# Substitutions in a nanobody against an SseB family protein

The target is an SseB family protein from Erysipelotrichaceae, possibly a single domain of it.

Target sequence: MSEAGENIRLQKAVEQYRKKGTDEAYYAILDAVEECVRHDAEVWINGNPIPGDPDHVDPAGMEGDDGQFYMMIFSSREASNHGENQHPMLVGVRDMIATVYGTEHCAGLCIDYAFGHEVPMVTREVLEQILPEDAVDF

Starting nanobody, numbered sequentially along the chain: EVQLVESGGGLVQTGDSLRLSCAASGSTSGILIMAWFRQAPGKQRELVARVTKDGDTKYADFAKVRFTISRDTAKQTVYLQMSSLRPEDTAVYYCAVHANFKRYWGQGTQVTVSS

Computed backbone of the complex, before any changes:
Amino acid sequence: MSEAGENIRLQKAVEQYRKKGTDEAYYAILDAVEECVRHDAEVWINGNPIPGDPDHVDPAGMEGDDGQFYMMIFSSREASNHGENQHPMLVGVRDMIATVYGTEHCAGLCIDYAFGHEVPMVTREVLEQILPEDAVDF
Amino acid sequence: EVQLVESGGGLVQTGDSLRLSCAASGSTSGILIMAWFRQAPGKQRELVARVTKDGDTKYADFAKVRFTISRDTAKQTVYLQMSSLRPEDTAVYYCAVHANFKRYWGQGTQVTVSS
Repeated sequence: MSEAGENIRLQKAVEQYRKKGTDEAYYAILDAVEECVRHDAEVWINGNPIPGDPDHVDPAGMEGDDGQFYMMIFSSREASNHGENQHPMLVGVRDMIATVYGTEHCAGLCIDYAFGHEVPMVTREVLEQILPEDAVDF
Repeated sequence: EVQLVESGGGLVQTGDSLRLSCAASGSTSGILIMAWFRQAPGKQRELVARVTKDGDTKYADFAKVRFTISRDTAKQTVYLQMSSLRPEDTAVYYCAVHANFKRYWGQGTQVTVSS
């Protein structure tokens, strides 16, 4: 039985990547993201409100080692608690990927940010390779 | 909220050209992507083309040669120029936009290409 925003395969893939750090473990994260897309899954974000604009939020992100901005997604509500997440909200993973594509300065997604832990990064180029914009998505 | 109004559909003959337009209104400052989809009878809705706020475009394989998407940012309007139309292009064409983590849809405009 699954709950909205509880992406168990993705959670486990991130855990294994943190333990092993291998290319195989990283590819499992990519497979899990693709599965989330196929199933219209939702993920947690920190959706910072914009004063005076109740219809819009600023998704929280971080700077990667390459100096580029990555938007944060979280594979569970529990994962979303490990940062300074004051505005947790659920967003469809397809909608989040579309937001990445439409935001020029955004280089991709990072998953399950937690201070002191390795954070897997998925660049927009890699997203395009595993999740091409086709008839079902932008 | 974003409202979308499509125009330009109709009945044409094989080989004709047609230009679809879609004007966005409402909370348009947050629009990141504008796109065209189509749905032929008995088929799933499929992406035709999309254009981002920066002007980056992407096309479905069937559209790459014959169709051109463009965007007028000042008017928040997206166009689909269709050339060398074929009967298999017959479909309802839908405008879509992505804004603030949501996809908004127009009501669609019918394009019918006769032999």

All structures and outcomes here are computed, and none is measured.

## Trial 1: histidine 98 to valine, phenylalanine 101 to tyrosine

In the binder's CDR3, His98 hydrogen-bonds to target Thr99 and the Asp95 backbone. Binder Phe101 fills a hydrophobic patch including target Ile45, Val57, Pro59, Val91 and Met96. What do these substitutions do to affinity?

Prediction: They reduce it sharply, and the starting design remains the running best. No reliable pose emerges. Tyrosine's hydroxyl may suit the nonpolar patch poorly, though valine could also contribute.

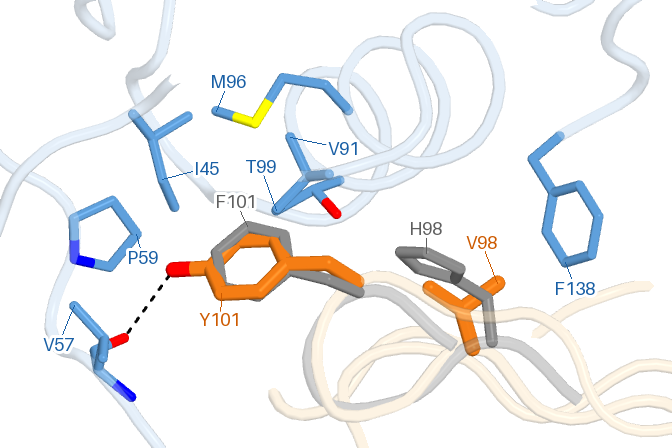
Phenylalanine 101 to tyrosine and histidine 98 to valine (old side chains gray, new orange) with target Ile45, Val91 and Thr99 (blue). Only one of the repeated predictions is pictured each time, with dashes for its possible hydrogen bonds; the text goes by what most predictions agree on, which may be fewer bonds.

## Trial 2: glycine 30 to threonine, phenylalanine 101 to lysine

Binder Gly30, in CDR1, grazes target His56, while binder Phe101 occupies the hydrophobic patch. Do these substitutions weaken the interaction?

Prediction: Yes, greatly, and the pose becomes uncertain. Burying lysine's charge among nonpolar residues is a plausible cost.

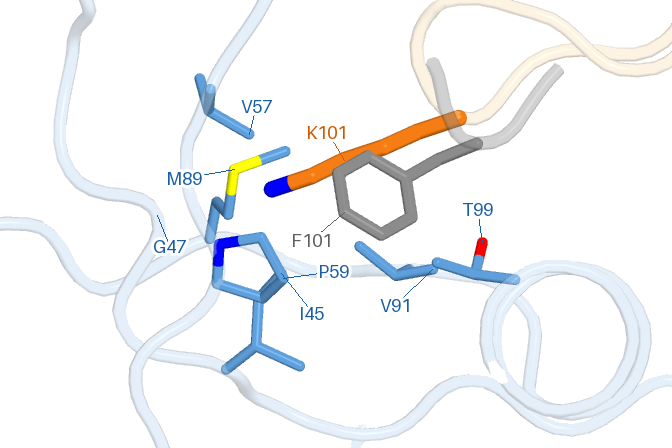
Phenylalanine 101 to lysine, overlaid on the earlier pose, with target Ile45, Val57 and Val91.

## Trial 3: arginine 50 to methionine, lysine 58 to serine

Both CDR2 residues touch target Glu133, Arg50 through a salt bridge. Binder Arg50 also rests against target Phe138. How does binding shift, if at all?

Prediction: It shifts far downward, with no dependable pose. Removing positive charge beside an acidic stretch of the target probably hurts.

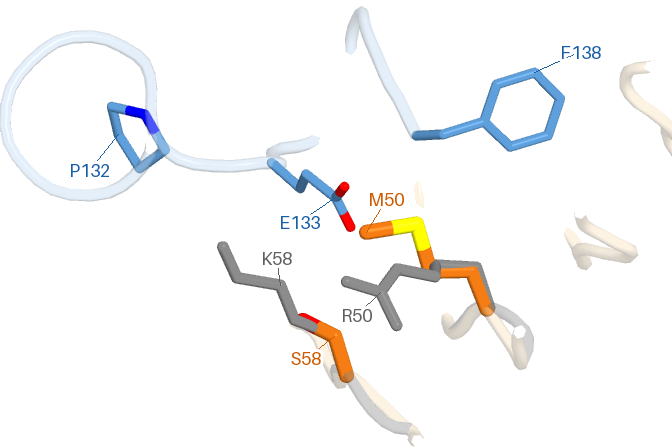
Arginine 50 to methionine and lysine 58 to serine, overlaid on the earlier pose, with target Glu133 and Phe138.

## Trial 4: glycine 30 to serine, histidine 98 to proline

Binder Gly30 skims target His56. Binder His98 lies against target Asp95, Ala98 and Phe138. Are these substitutions beneficial for engaging the target?

Prediction: No, they are highly detrimental, and the binder's placement is unresolved. Proline restricts the backbone and may distort CDR3, while CDR1 may need glycine's flexibility.

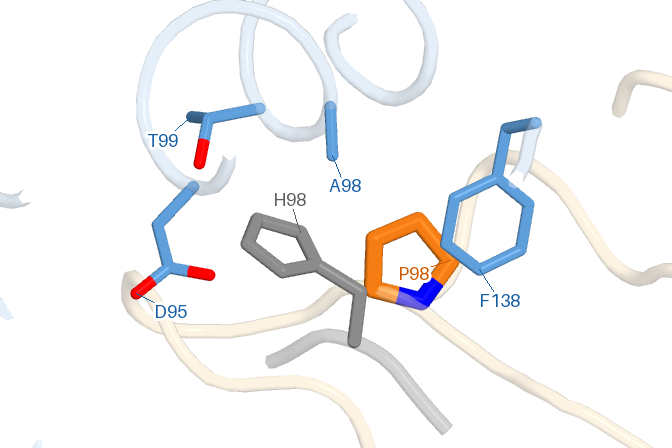
Histidine 98 to proline with target Asp95, Ala98, Thr99 and Phe138.

## Trial 5: leucine 32 to aspartate, isoleucine 33 to methionine

In CDR1, Leu32 touches target Thr99 and Gly102, and Ile33 touches target Ala98, Gly102 and Phe138. What happens to affinity?

Prediction: It falls, and no trustworthy pose results. Aspartate adds negative charge against an acidic target, and flexible methionine may fit less snugly than isoleucine.

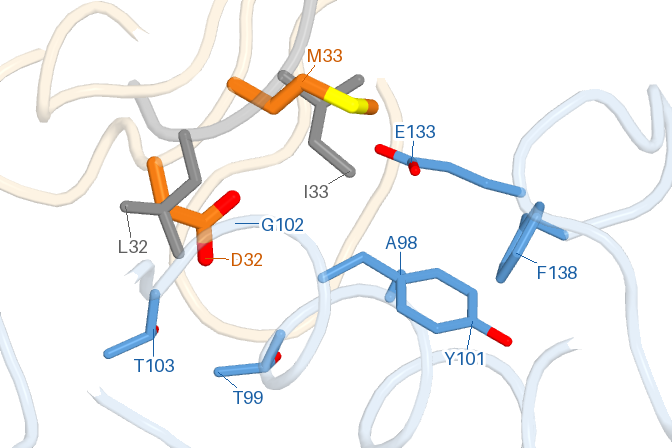
Leucine 32 to aspartate and isoleucine 33 to methionine with target Thr99, Gly102 and Phe138.

## Trial 6: aspartate 54 to tyrosine, arginine 103 to methionine

Binder Asp54, in CDR2, meets the like-charged target Glu104. Binder Arg103, in CDR3, salt-bridges target Asp137, hydrogen-bonds to the Val136 backbone and touches Phe138. Does the interaction weaken?

Prediction: Yes, severely, leaving the pose in doubt. Methionine cannot make arginine's polar bonds, which may outweigh any relief of repulsion.

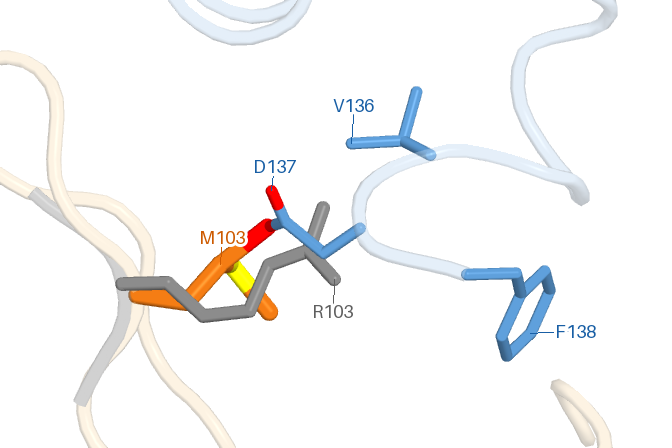
Arginine 103 to methionine with target Val136, Asp137 and Phe138.

## Trial 7: aspartate 54 to glutamate, histidine 98 to isoleucine

Binder Asp54 adjoins target Glu104, and binder His98 hydrogen-bonds to target Asp95 and Thr99. Which way does binding move, if at all?

Prediction: It moves strongly upward, and this becomes the running best. Binder Ile98 gives up the hydrogen bonds but nestles against target Asp95 and Phe138, while binder Glu54 stays near target Glu104. Nonpolar packing at 98 may be worth more than those bonds, although neither substitution is isolated. Valine's earlier loss might then reflect its smaller size or its partner substitution.

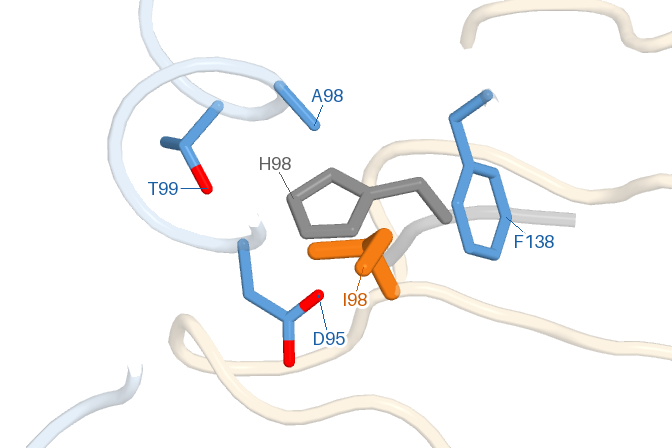
Histidine 98 to isoleucine with target Asp95, Ala98, Thr99 and Phe138.

## Trial 8: lysine 58 to proline, arginine 103 to tyrosine

Binder Lys58 now hydrogen-bonds to the backbone of target Phe138, and binder Arg103 salt-bridges target Asp95 and Asp137. Can this pair be regarded as beneficial?

Prediction: No, it is very harmful, and no convincing pose appears. Tyrosine cannot form the salt bridges, and proline may disturb the binder's backbone.

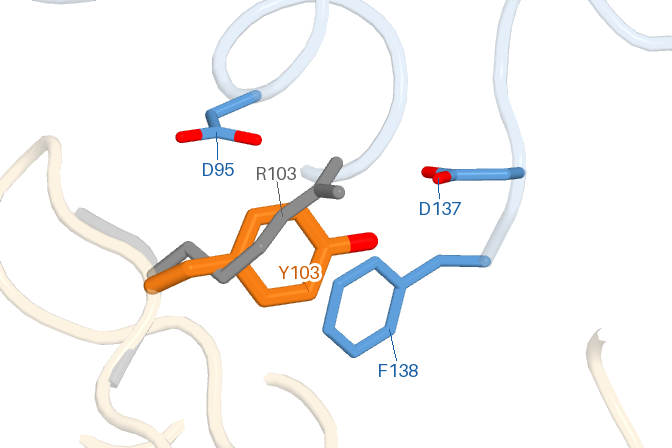
Arginine 103 to tyrosine, overlaid on the earlier pose, with target Asp95, Asp137 and Phe138.

## Trial 9: alanine 99 to leucine, phenylalanine 101 to valine

Binder Ala99, in CDR3, has no consistent target contact. Binder Phe101 spans the patch around target Ile45, Pro59 and Val91. What is the effect on affinity?

Prediction: It rises, and both substitutions join the running best. Binder Val101 touches target Ile45, Val91, Asp95, Met96 and Thr99, while binder Leu99 just brushes target His56. The patch apparently accepts a compact nonpolar group, though leucine may share the credit.

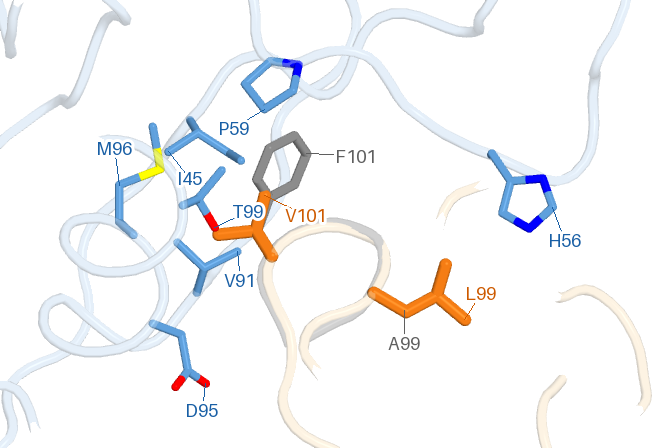
Phenylalanine 101 to valine and alanine 99 to leucine with target Ile45, His56, Val91 and Met96.

## Trial 10: alanine 35 to glycine, lysine 58 to phenylalanine

Binder Ala35, in CDR1, sits against target Phe138. Binder Lys58 only grazes target Val136 and Phe138. Do these substitutions loosen the interaction?

Prediction: Yes, they weaken it. Binder Gly35 hardly reaches target Phe138, and binder Phe58 finds no lasting contact. Losing alanine's methyl probably leaves a gap beside the target's ring.

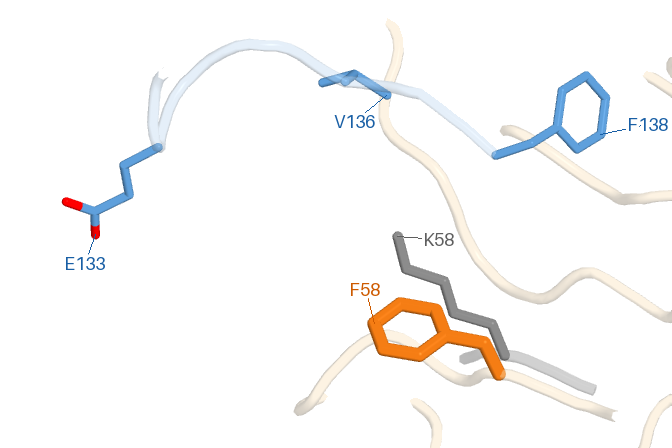
Lysine 58 to phenylalanine with target Glu133, Val136 and Phe138.

## Trial 11: serine 29 to alanine, arginine 50 to histidine

Binder Ser29, in CDR1, hydrogen-bonds to target His56, and binder Arg50 leans on target Phe138. How does binding respond?

Prediction: It drops steeply, without a credible pose. Alanine lacks the hydroxyl, and histidine may lack the reach and charge that suit arginine to this site.

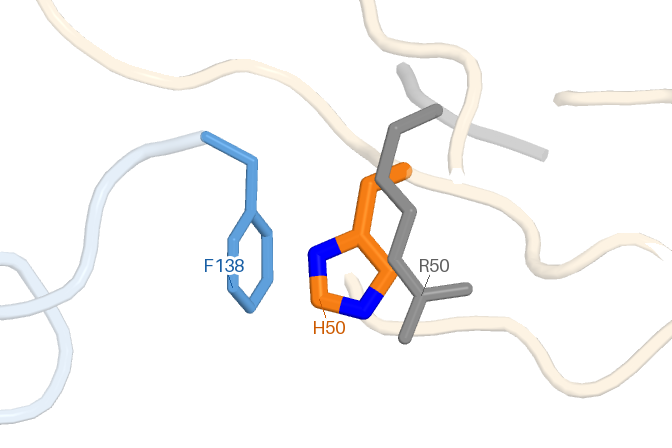
Arginine 50 to histidine with target Phe138.

## Trial 12: glycine 30 to aspartate, arginine 103 to serine

Binder Gly30 lightly touches target His56, and binder Arg103 pairs with target Asp95 and Asp137. Does engagement benefit?

Prediction: No, it suffers greatly. Binder Ser103 hydrogen-bonds to target Asp95 and touches Phe138, but the salt bridges vanish. Binder Asp30 adds no firm contact. Both substitutions make the binder more negative, probably a liability here.

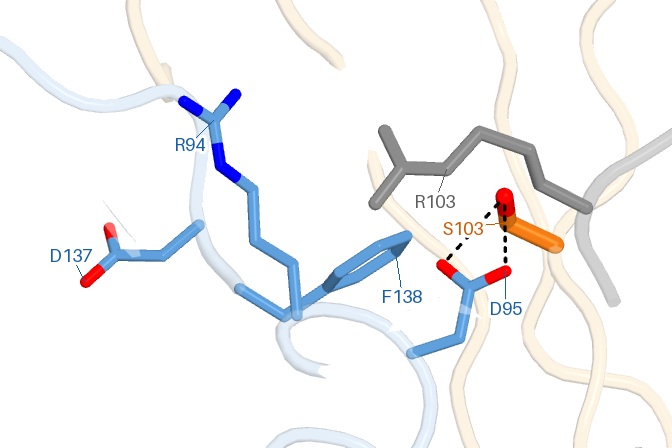
Arginine 103 to serine with target Asp95, Asp137 and Phe138.

## Trial 13: isoleucine 33 to histidine, glutamate 54 to lysine

Binder Ile33 contacts target Ala98, Gly102 and Phe138, while binder Glu54 abuts target Glu104. What do these substitutions do to affinity?

Prediction: They lower it greatly, and the pose shifts. Binder His33 hydrogen-bonds to the backbone of target Glu133 and Val136, and binder Lys54 salt-bridges target Glu128 and Glu133. These new bonds apparently cannot repay the disrupted fit, including binder Asn100's lost hydrogen bond to target Asp55.

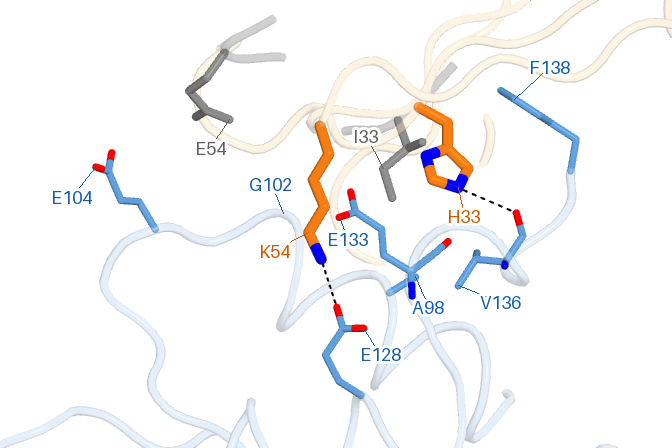
Isoleucine 33 to histidine and glutamate 54 to lysine with target Glu104, Glu128, Glu133 and Phe138.

## Trial 14: glutamate 54 to aspartate, isoleucine 98 to leucine

Binder Glu54 touches target Glu104, and binder Ile98 touches target Asp95 and Phe138. Does this pair weaken the interaction?

Prediction: Yes, by a wide margin. Binder Asp54 has no stable contact, while binder Leu98 meets target Asp95, Ala98 and Phe138. Binder Asn100 again loses its bond to target Asp55. Leucine's different branching may reposition CDR3, but the shorter acid could also matter.

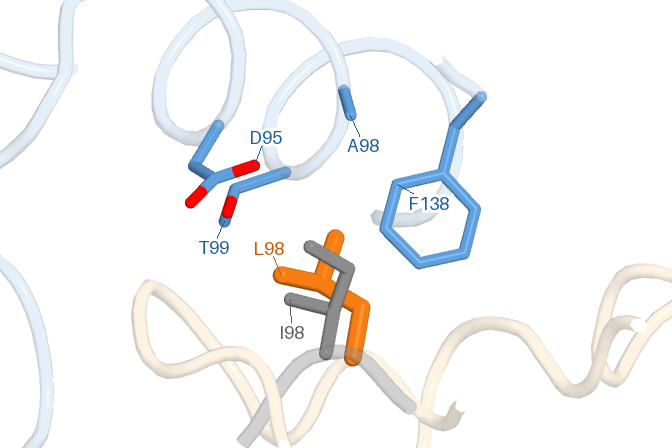
Isoleucine 98 to leucine with target Asp95, Ala98, Thr99 and Phe138.

## Trial 15: glutamate 54 to tryptophan, arginine 103 to lysine

Binder Glu54 neighbors target Glu104, and binder Arg103 bridges target Asp95 and Asp137. Is there any shift in binding?

Prediction: It shifts far downward, and the model cannot place the binder reliably. Lysine keeps the charge but may not span both aspartates as arginine's broad guanidinium does. Tryptophan's bulk is another possible cause.

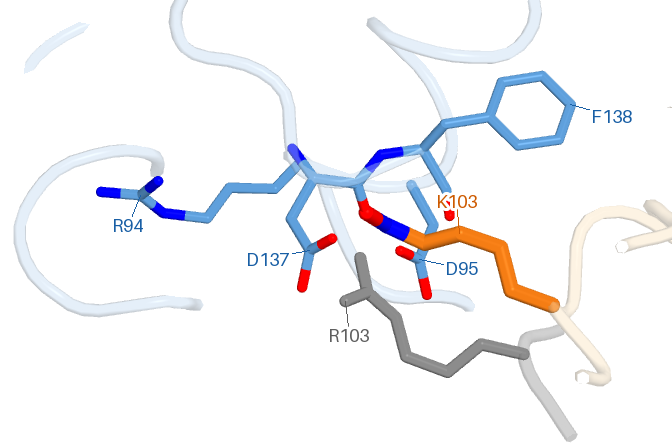
Arginine 103 to lysine with target Asp95, Asp137 and Phe138.

## Trial 16: isoleucine 33 to alanine, lysine 102 to asparagine

Binder Ile33 rests on target Ala98, Gly102 and Phe138. Binder Lys102, in CDR3, skims target Met89, Leu90 and Asp95. Are these substitutions helpful?

Prediction: No, they are strongly detrimental, and the binder moves. Its Ala33 scarcely reaches target Val136 and Phe138, while its Asn102 touches target His56 and hydrogen-bonds to the Val57 backbone. Losing isoleucine's bulk plausibly unseats the binder.

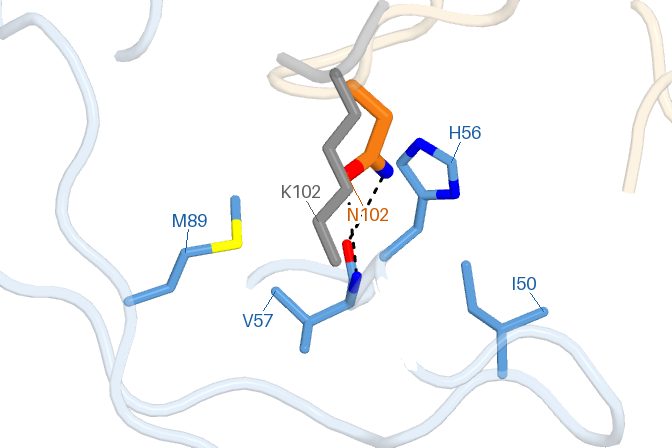
Lysine 102 to asparagine, with the old binder overlaid on the new pose, beside target His56, Val57 and Met89.

## Trial 17: leucine 32 to asparagine, aspartate 56 to threonine

Binder Leu32 touches target Thr99 and Gly102. Binder Asp56, in CDR2, makes no persistent contact. How is affinity affected?

Prediction: It increases, and the running best takes both substitutions. Binder Asn32 still touches target Gly102 and hydrogen-bonds to Thr103. Binder Thr56 and Thr52 both gain hydrogen bonds to target Glu104. Neutral donors seem to suit this acidic edge, which would fit aspartate's earlier loss at 32.

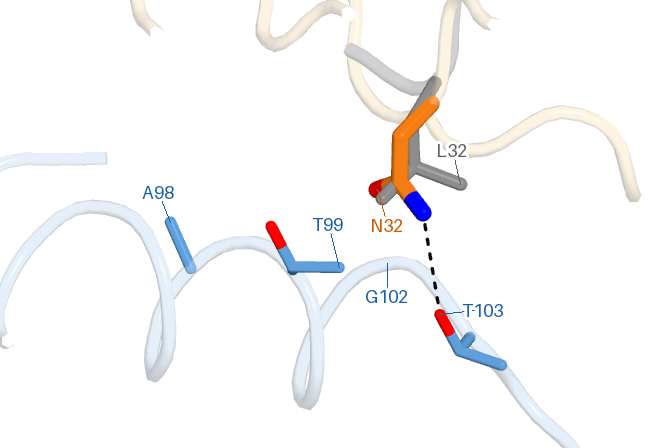
Leucine 32 to asparagine with target Thr99, Gly102 and Thr103.

## Trial 18: isoleucine 98 to leucine, valine 101 to phenylalanine

Binder Ile98 contacts target Asp95, Ala98 and Phe138, and binder Val101 contacts target Val91, Asp95 and Met96. Is the interaction weakened?

Prediction: Yes, greatly. Binder Leu98 also reaches target Thr99, and binder Phe101 extends to target Ile45 and Pro59. However, binder Leu47 loses target Phe138, and binder Thr52 loses its bond to target Glu104. The reshaped CDR3 may gain local contact at the expense of the wider fit.

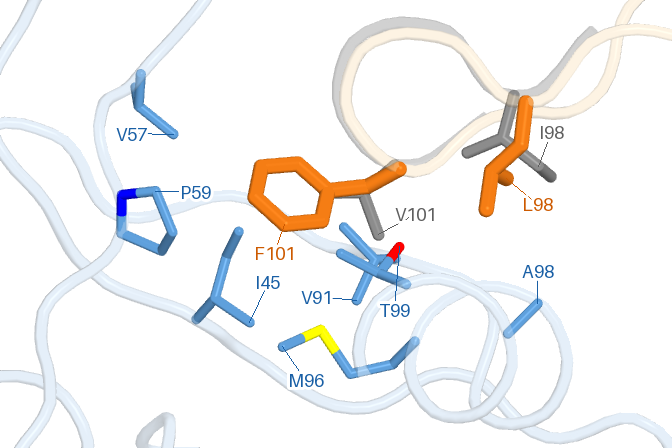
Valine 101 to phenylalanine and isoleucine 98 to leucine with target Ile45, Pro59, Val91 and Thr99.

## The overall best design

The best design comes from trial 17 and carries Asn32, Glu54, Thr56, Ile98, Leu99 and Val101. It is predicted to bind far better than the start, with a confidently modelled interface.

Final sequence: EVQLVESGGGLVQTGDSLRLSCAASGSTSGINIMAWFRQAPGKQRELVARVTKEGTTKYADFAKVRFTISRDTAKQTVYLQMSSLRPEDTAVYYCAVILNVKRYWGQGTQVTVSS

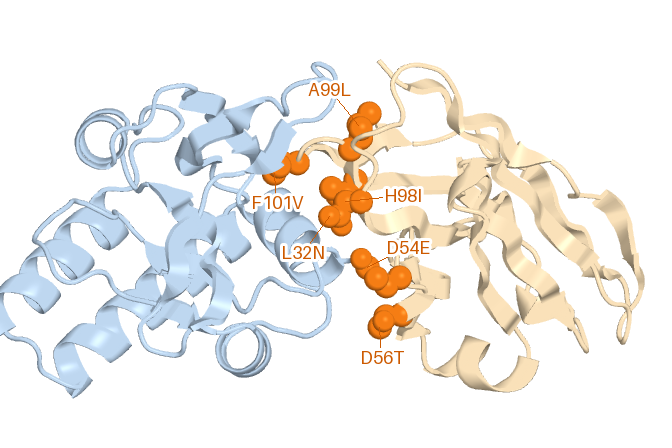
The final complex, with the target pale blue, the binder pale orange and side chains differing from the start as orange spheres.

## What this target wants from a binder

Because substitutions come in pairs, each preference is an inference. The predictions favor enclosing target Phe138 with binder Ile33, Ala35, Arg50 and Ile98, supported by Phe37, Leu47 and Ala96. They favor arginine at binder position 103 for target Asp95 and Asp137, and compact, nonpolar valine at 101 for target Val91 and Met96. Binder Asn100, never varied, hydrogen-bonds to the backbone of target Asp55 and Val57. Near target Thr103 and Glu104, neutral donors at binder positions 32 and 56 are preferred. Binder Glu54 is also favored despite the neighboring like charge, which the contacts do not explain.

The predictions disfavor replacing binder Arg50, Arg103, Ile33, Gly30 or Lys58, putting leucine or proline at 98, and placing polar or charged groups at 101. They reward preserving the overall fit above adding local contacts.